Editing a minibinder against a BEN domain-containing protein

The target was a BEN domain-containing protein from Champsocephalus.

Target sequence: MCNGQTITSLEASVSHLAAGEKDLLEVVKILALKVFSTDELRTHSLTGKKTCKVTPGDPRPALDQARFQQLEQQVRKKCGVSHSTFMGKVQNLQKAMRKKSASE

Starting binder sequence: SKEIEKLAFNKQGIIFDKTTKKILDKYFDKKLGKVKKKKGLTKKEKKKIKDEAMDFLKDVIELSKDDKDLNKKFLKKMADDKIDDVVDDIKAAN

The predicted pose of the binder on its target:
């Protein structure tokens, strides 16, 4: 496990938050930052999907997929949301982190 | 642009309340009216972009609730960039 995170540690870190969609964003924030560093989230793609580009490609490497799957499992277990809903929230978190960093 | 300037920032930053939602809703309607015309978007596509951009700004505001450096300029940039991203995704899927 990266950073020594266990399933029990991840569950404990969000145990004070509601199950279901009420606290989904906060659950995603807490767990994503326990599983990945801020730098990893800013510099990597979530799944490594390919895109067509006008200039020579500079595709971001994918996050470690085993850790990403663990993150998804824990968020979806806690919040009862679909893969699509989970992906949307992680994408929003990632974009917010990148834009905030660029504003400096 | 004029709609975004109505956002109220206090000492604790900005909250996604009914007033903020109304202001952003008007901003997106005006912005997406221009984008729909230029890009040839359907009503369904316009609604999808608006829903995703509004959800994104709600998340940004909630993620930044303790950040006193969040301001109207950065919110507008984030909104505009998100709109462009969703438009690009829609066009790539077509």
């Amino acid at each position: 496990m990266c950073n020594g995170q266990t399933i029990t540690s991840l569950e404990a870190s969000v145990s004070h938050l509601a199950a279901g969609e009420k606290d989904l964003l906060e659950v995603v924030k807490i767990l994503a930052l326990k599983v990945f560093s801020t730098d990893e989230l800013r510099t990597h793609s979530l799944t490594g999907k390919k895109t067509c580009k006008v200039t020579p490609g500079d595709p971001r490497p994918a996050l470690d997929q085993a850790r990403f799957q663990q993150l998804e499992q824990q968020v979806r277990k806690k919040c009862g949301v679909s893969h699509s809903t989970f992906m949307g929230k992680v994408q929003n978190l990632q974009k917010a982190m990148r834009k905030k960093s660029a504003s400096e | 642009s004029k709609e975004i300037e109505k956002l109220a920032f206090n000492k604790q930053g900005i909250i996604f309340d009914k007033t903020t939602k109304k202001i952003l809703d008007k901003y997106f309607d005006k912005k997406l009216g221009k984008v729909k015309k230029k890009k040839g978007l359907t009503k369904k596509e316009k609604k999808k972009i608006k829903d995703e951009a509004m959800d994104f700004l709600k998340d940004v505001i909630e993620l930044s609730k303790d950040d006193k450096d969040l301001n109207k300029k950065f919110l507008k940039k984030m909104a505009d960039d998100k709109i462009d991203d969703v438009v690009d995704d829609i066009k790539a899927a077509n």

Every structure and every effect on binding described here was predicted by computation, and none was measured.

In round 1, with F56W+D59E+L63Y+D67V, predicted binding came out far weaker than for the starting design, which remained the running best. Binder Phe56 had rested against target Asn92 and Lys95, and binder Leu63 against target Leu25, Lys29 and Leu93. Binder Asp59 and Asp67 had formed salt bridges with target Lys89 and Lys100, respectively. The variant could not be placed reliably, so crowding by three larger side chains is only a possible explanation.

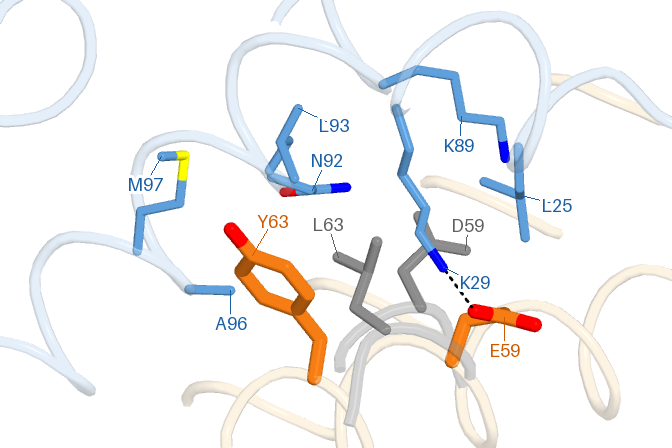
L63Y and D59E near target Leu25, Lys89, Asn92 and Leu93, with old side chains in gray, new ones in orange and target residues in blue. Here and below, any dashes link polar atoms that lie close in one sampled model; a bond that most other predictions lack is treated as absent in the text.

In round 2, F28L+F74E was evaluated for its effect on binding, and the prediction was favorable. Neither binder position touched the target consistently before or after, and binder Asp67 lost its salt bridge to target Lys100, so the contacts did not explain the gain. Both edits entered the running best.

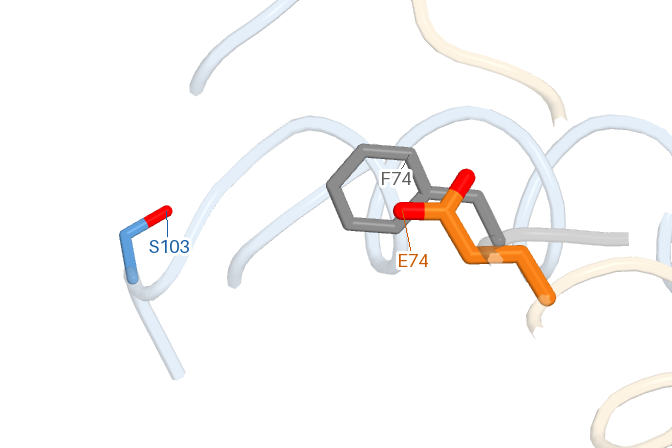
F74E beside target Ser103.

In round 3, F56R+K82R was predicted to weaken binding greatly and was dropped. Binder Phe56 had lain against target Asn92 and Lys95, with binder Lys82 already near the like charge of that lysine. No dependable bound structure emerged, but trading an aromatic ring for another positive charge plausibly suited this lysine-rich surface poorly.

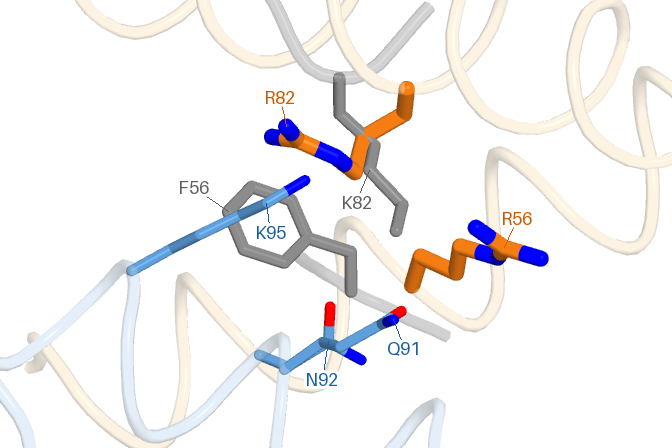
F56R and K82R with target Gln91, Asn92 and Lys95.

With L63F+D66Q+K82P+D85A in round 4, computed binding came out far weaker than for the running best, which stood. The variant's position on the target was uncertain. The edits enlarged binder Leu63, which had nestled against target Leu25 and Leu93, and removed binder Asp85, the charge partner of target Lys95. Proline, lacking a backbone amide hydrogen, may also have disrupted the binder's fourth helix.

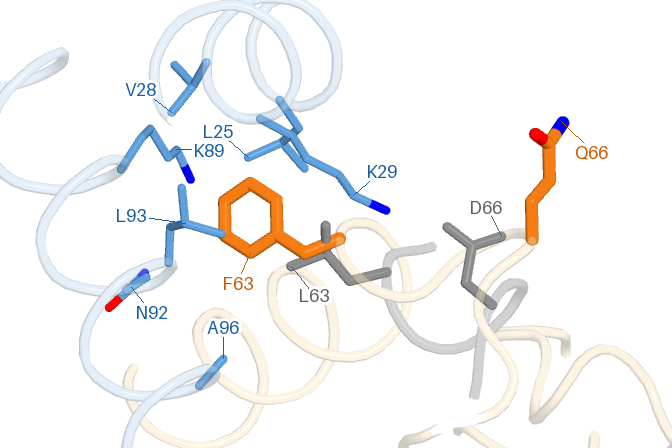
L63F and D66Q with target Leu25, Val28, Lys29 and Leu93.

Round 5 evaluated D55S+F56Y, and the predicted effect was unfavorable. Binder Asp55, in the third helix, had made a salt bridge to target Lys89 and a hydrogen bond to target Asn92, whereas serine only grazed them. Binder Tyr56 kept the packing of phenylalanine, so the missing acid seems the likelier cause. A new salt bridge from binder Asp88 to target Lys53 did not compensate, and neither edit was kept.

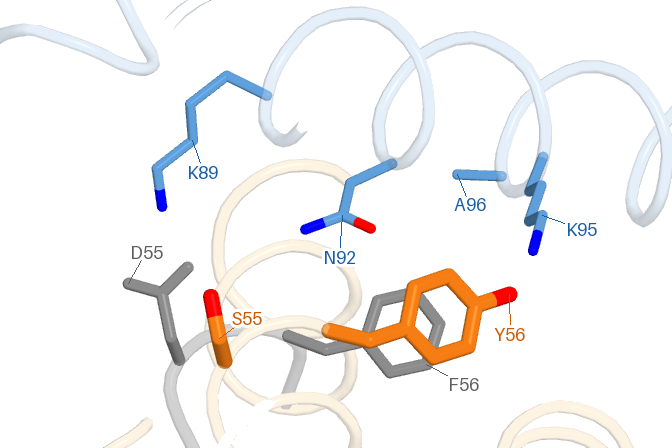
F56Y and D55S with target Lys89, Asn92, Lys95 and Ala96.

In round 6, D55L+F56W+D59S+D66S was predicted to weaken binding sharply and was discarded. Binder Asp55 and Asp59, one helical turn apart, had each bonded to both target Lys89 and Asn92. Removing the two carboxylates probably took away a polar anchor, although four edits and no trustworthy model of the complex left the cause open.

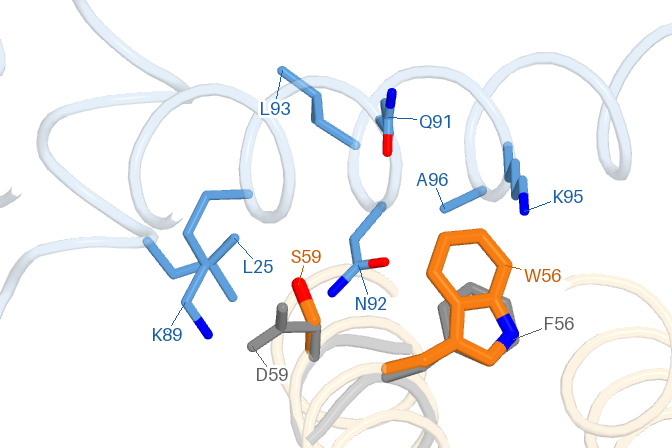
D59S and F56W, with the variant laid onto the earlier design's pose, near target Lys89, Asn92 and Lys95.

With I23T+S64F+D69S+E74L in round 7, modelled binding came out stronger than for the running best. None of these binder positions had held a lasting contact. Now binder Phe64 lay against target Ala96 and Lys100, binder Ser69 hydrogen-bonded from its loop to that lysine, and binder Leu74 met target Ser103. Binder Thr23 stayed out of contact, while binder Asp67 regained its salt bridge to target Lys100. Lysine offers a hydrocarbon stem as well as a charged tip, and engaging both may have helped. All four edits were carried forward.

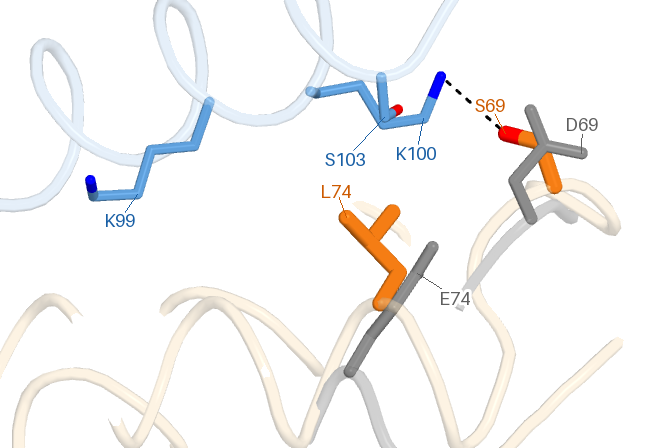
E74L and D69S with target Lys99, Lys100 and Ser103.

In round 8, D81E+K82Y was evaluated, and the computed call was favorable. Binder Lys82 had only brushed the target, whereas tyrosine settled against target Lys95 and Lys99, where a neutral ring presumably fitted better than a positive charge. Binder Glu81 still touched target Lys99 but lacked the aspartate's salt bridge. Binder Asp85 moved its own bridge from target Lys95 to Lys99, which binder Phe56 now also reached, while binder Leu74 drew back from target Ser103. Both edits were kept.

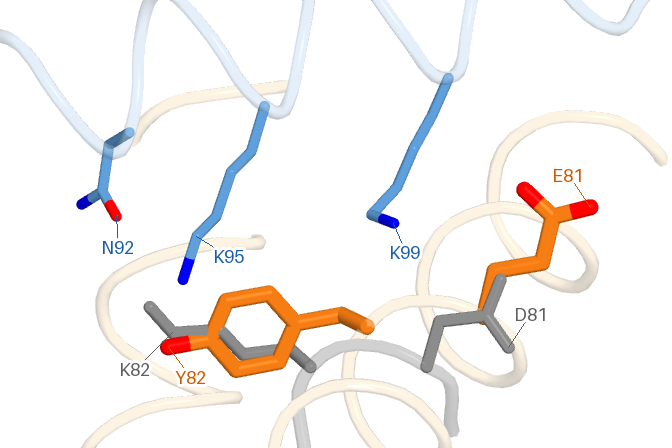
K82Y and D81E with target Asn92, Lys95 and Lys99.

In round 9, K26D+V87A was predicted to leave binding about unchanged. These positions, in the binder's second and fourth helices, had no persistent target contact in either form, which may explain why even a charge reversal mattered little. Binder Leu74 gained contact with target Lys100, but the edits were not adopted.

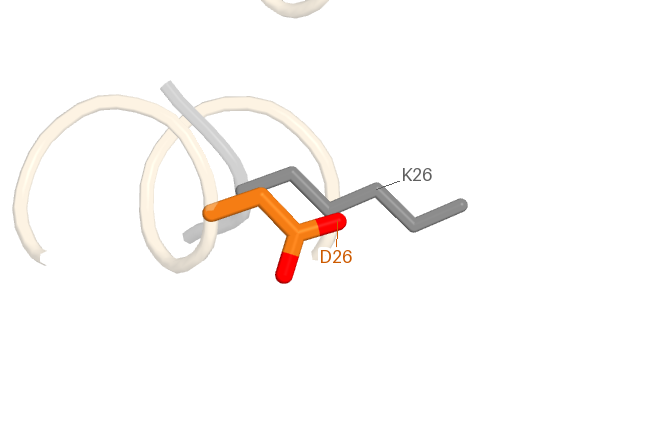
K26D, with no target residue near enough to be drawn.

With L63I+D67E+S69Q+E81M in round 10, predicted binding came out about equal to the running best, which was retained. Binder Ile63 stayed against target Leu25 and Leu93 and made a backbone hydrogen bond to target Lys29. Binder Glu67 preserved the salt bridge to target Lys100, and binder Met81 the packing against target Lys99. Binder Gln69 lost serine's hydrogen bond, perhaps offset by a salt bridge from binder Lys65 to target Glu26 and contact between binder Leu74 and target Lys100.

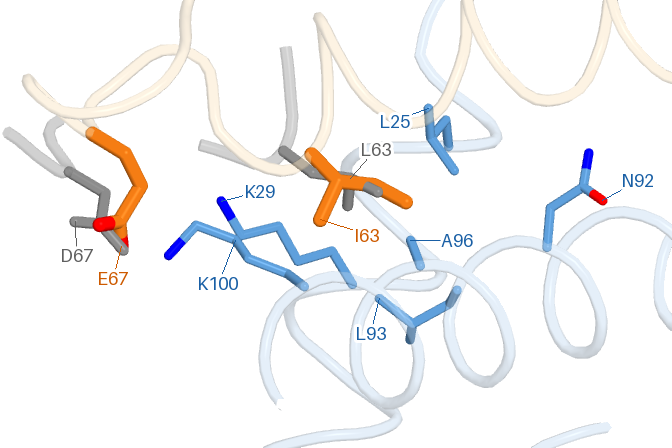
L63I and D67E with target Leu25, Lys29, Leu93 and Lys100.

Round 11 evaluated D55H+E62I+F64I+M78Q, and the prediction was strongly unfavorable, so the set was dropped. It removed the charge of binder Asp55 and the ring of binder Phe64, and replaced binder Glu62 beside target Leu25. It also put a polar amide where binder Met78 had covered target Ala96 and Lys99. Any of these could have mattered, and there was no reliable bound arrangement to inspect.

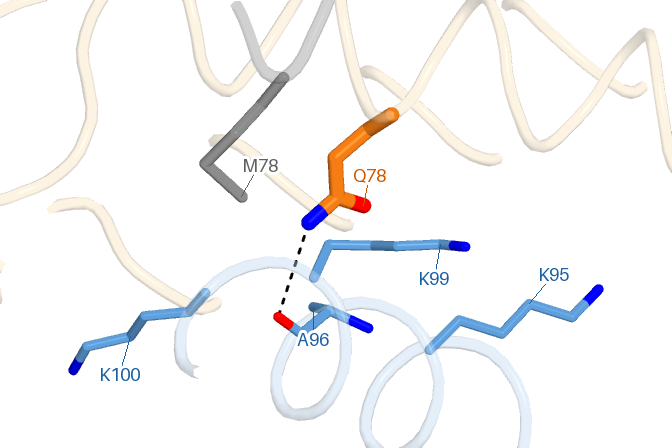
M78Q among target Lys95, Ala96, Lys99 and Lys100.

In round 12, L63V+F64E was predicted to weaken binding greatly. The shorter binder Val63 kept target Leu25 and Leu93 but lost Lys29. Binder Glu64 left target Ala96 and Lys100 for a salt bridge with Lys99. Meanwhile, binder Phe56 lost target Ala96 and Lys99, and binder Ser69 lost its hydrogen bond. One new charge pair apparently could not replace so much close contact, and neither edit was kept.

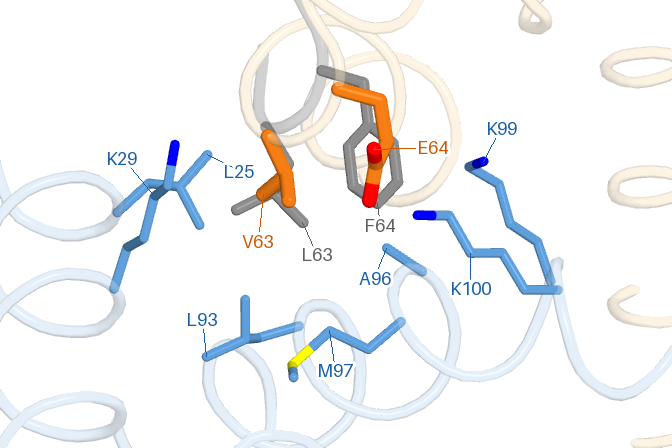
L63V and F64E with target Leu25, Leu93, Ala96, Lys99 and Lys100.

With E62V+D85Q in round 13, computed binding came out far weaker than for the running best, and the pair was discarded. Binder Val62 touched target Leu25 as glutamate had, but binder Gln85 lost the salt bridge to target Lys99, and binder Phe56 lost contact with that lysine too. The broken bridge is a plausible cause, though both edits removed negative charge facing a positive surface.

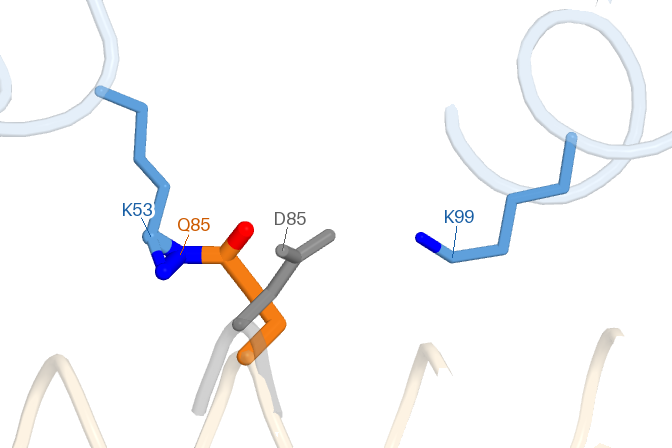
D85Q with target Lys53 and Lys99.

In round 14, F64Y+L74E+K77F+E81Y was evaluated, and the predicted effect was strongly unfavorable. Binder Tyr64 kept the ring contacts with target Ala96 and Lys100. Binder Glu74 hydrogen-bonded to target Ser103 but sat near the like charge of target Glu104. Binder Phe77 and Tyr81 both leaned on target Lys99, which lost binder Phe56 and Asp85, the latter returning to target Lys95. The new rings may have displaced better partners, and the running best stood.

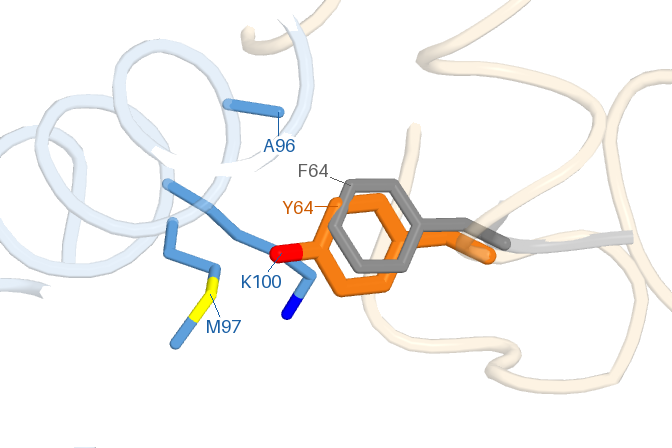
F64Y with target Ala96, Met97 and Lys100.

In round 15, D17N+K76I+D85E+V86T was predicted to strengthen binding, and all four edits were carried forward. Of these binder positions, only 85 engaged the target, with glutamate keeping the salt bridge to target Lys99. Binder Leu74 also settled against target Lys100 and Ser103. The longer acid may have reached its partner more comfortably, but indirect effects of the other edits could not be excluded.

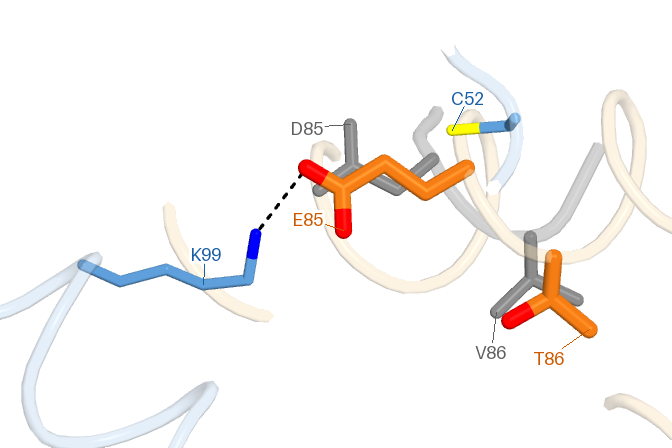
D85E and V86T with target Cys52 and Lys99.

With D55E+F56I+F64Y+E85K in round 16, modelled binding came out far weaker than for the running best. Binder Glu55 kept the bridge to target Lys89 but lost the hydrogen bond to Asn92. Binder Ile56 touched only target Lys95, where phenylalanine had also spanned Asn92, Ala96 and Lys99. Binder Lys85 could not pair with target Lys99. These losses seemingly outweighed a new hydrogen bond from binder Tyr64 to the backbone of target Ala96, and the set was dropped.

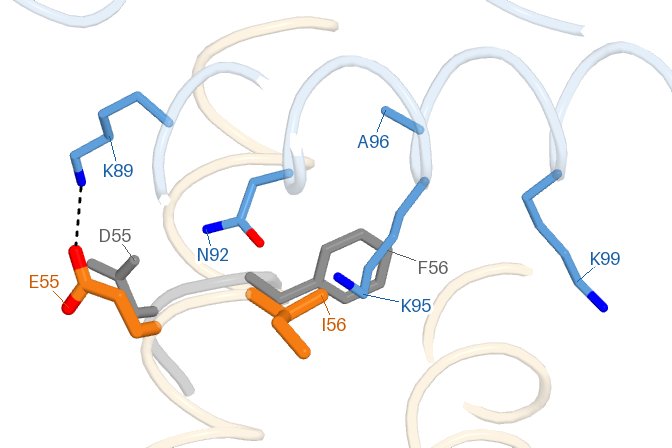
F56I and D55E with target Lys89, Asn92, Lys95, Ala96 and Lys99.

Round 17 evaluated F64V+D67E+S69D+E81M, and the computed call was unfavorable. Binder Val64 touched target Lys100 but no longer Ala96. Binder Glu67 and Asp69 both formed salt bridges to target Lys100, though the new aspartate lay near the negative target Glu104. Binder Met81 touched target Lys99 without the salt bridge that glutamate had by then acquired. Since D67E and E81M had been tolerated in round 10, the lost ring or the added repulsion seems more suspect. None of the edits was kept.

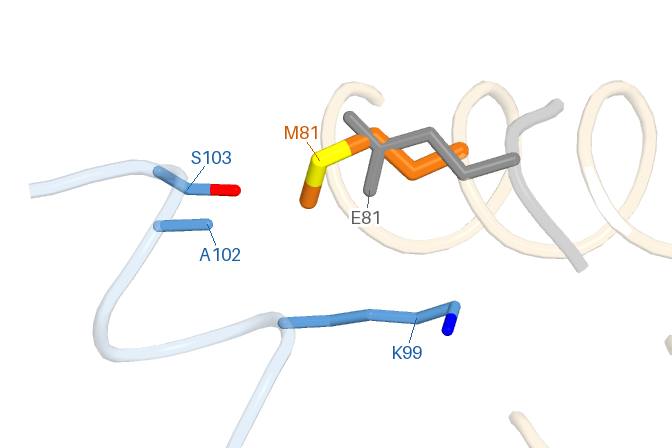
E81M with target Lys99, Ala102 and Ser103.

The best design overall came from round 15 and was predicted to bind far better than the starting design, with a confidently modelled interface. Its net edits were D17N+I23T+F28L+S64F+D69S+F74L+K76I+D81E+K82Y+D85E+V86T.

Final binder sequence: SKEIEKLAFNKQGIIFNKTTKKTLDKYLDKKLGKVKKKKGLTKKEKKKIKDEAMDFLKDVIELFKDDKSLNKKLLIKMADEYIDETVDDIKAAN

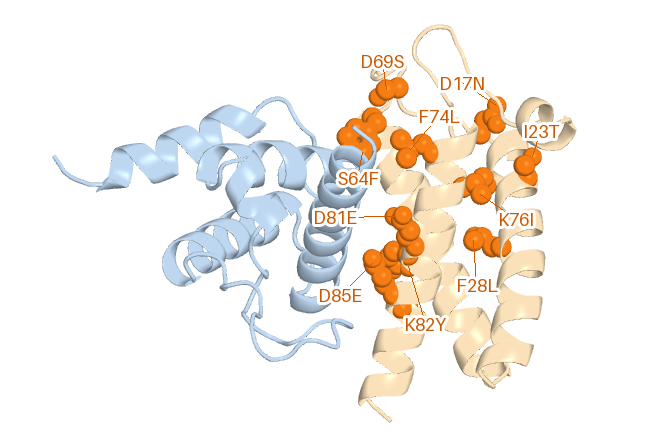
The whole final complex, with the target in pale blue, the binder in pale orange and side chains that differ from the start as orange spheres.

For this target, the predictions favor a binder whose third and fourth helices meet the charged tips of lysines with acids and cover their stems with hydrophobic side chains. The favored acids are binder Asp55 and Asp59, facing target Lys89 and Asn92, and a carboxylate at binder position 85, facing target Lys99. In the binder's connecting loop, Asp67 and Ser69 engage target Lys100, though those positions and binder position 81 tolerated some change.

For packing, the predictions favor phenylalanine at binder positions 56 and 64 around target Ala96, and leucine or isoleucine at binder position 63 against target Leu25 and Leu93. Binder Leu74, Met78 and Tyr82 extend that cover along the target helix. Because edits always came in groups, each preference is an inference. On that footing, the predictions argue against removing the anchoring acids, adding positive charge opposite the lysines, replacing either phenylalanine, putting a ring at binder position 63, or placing proline in an interface helix.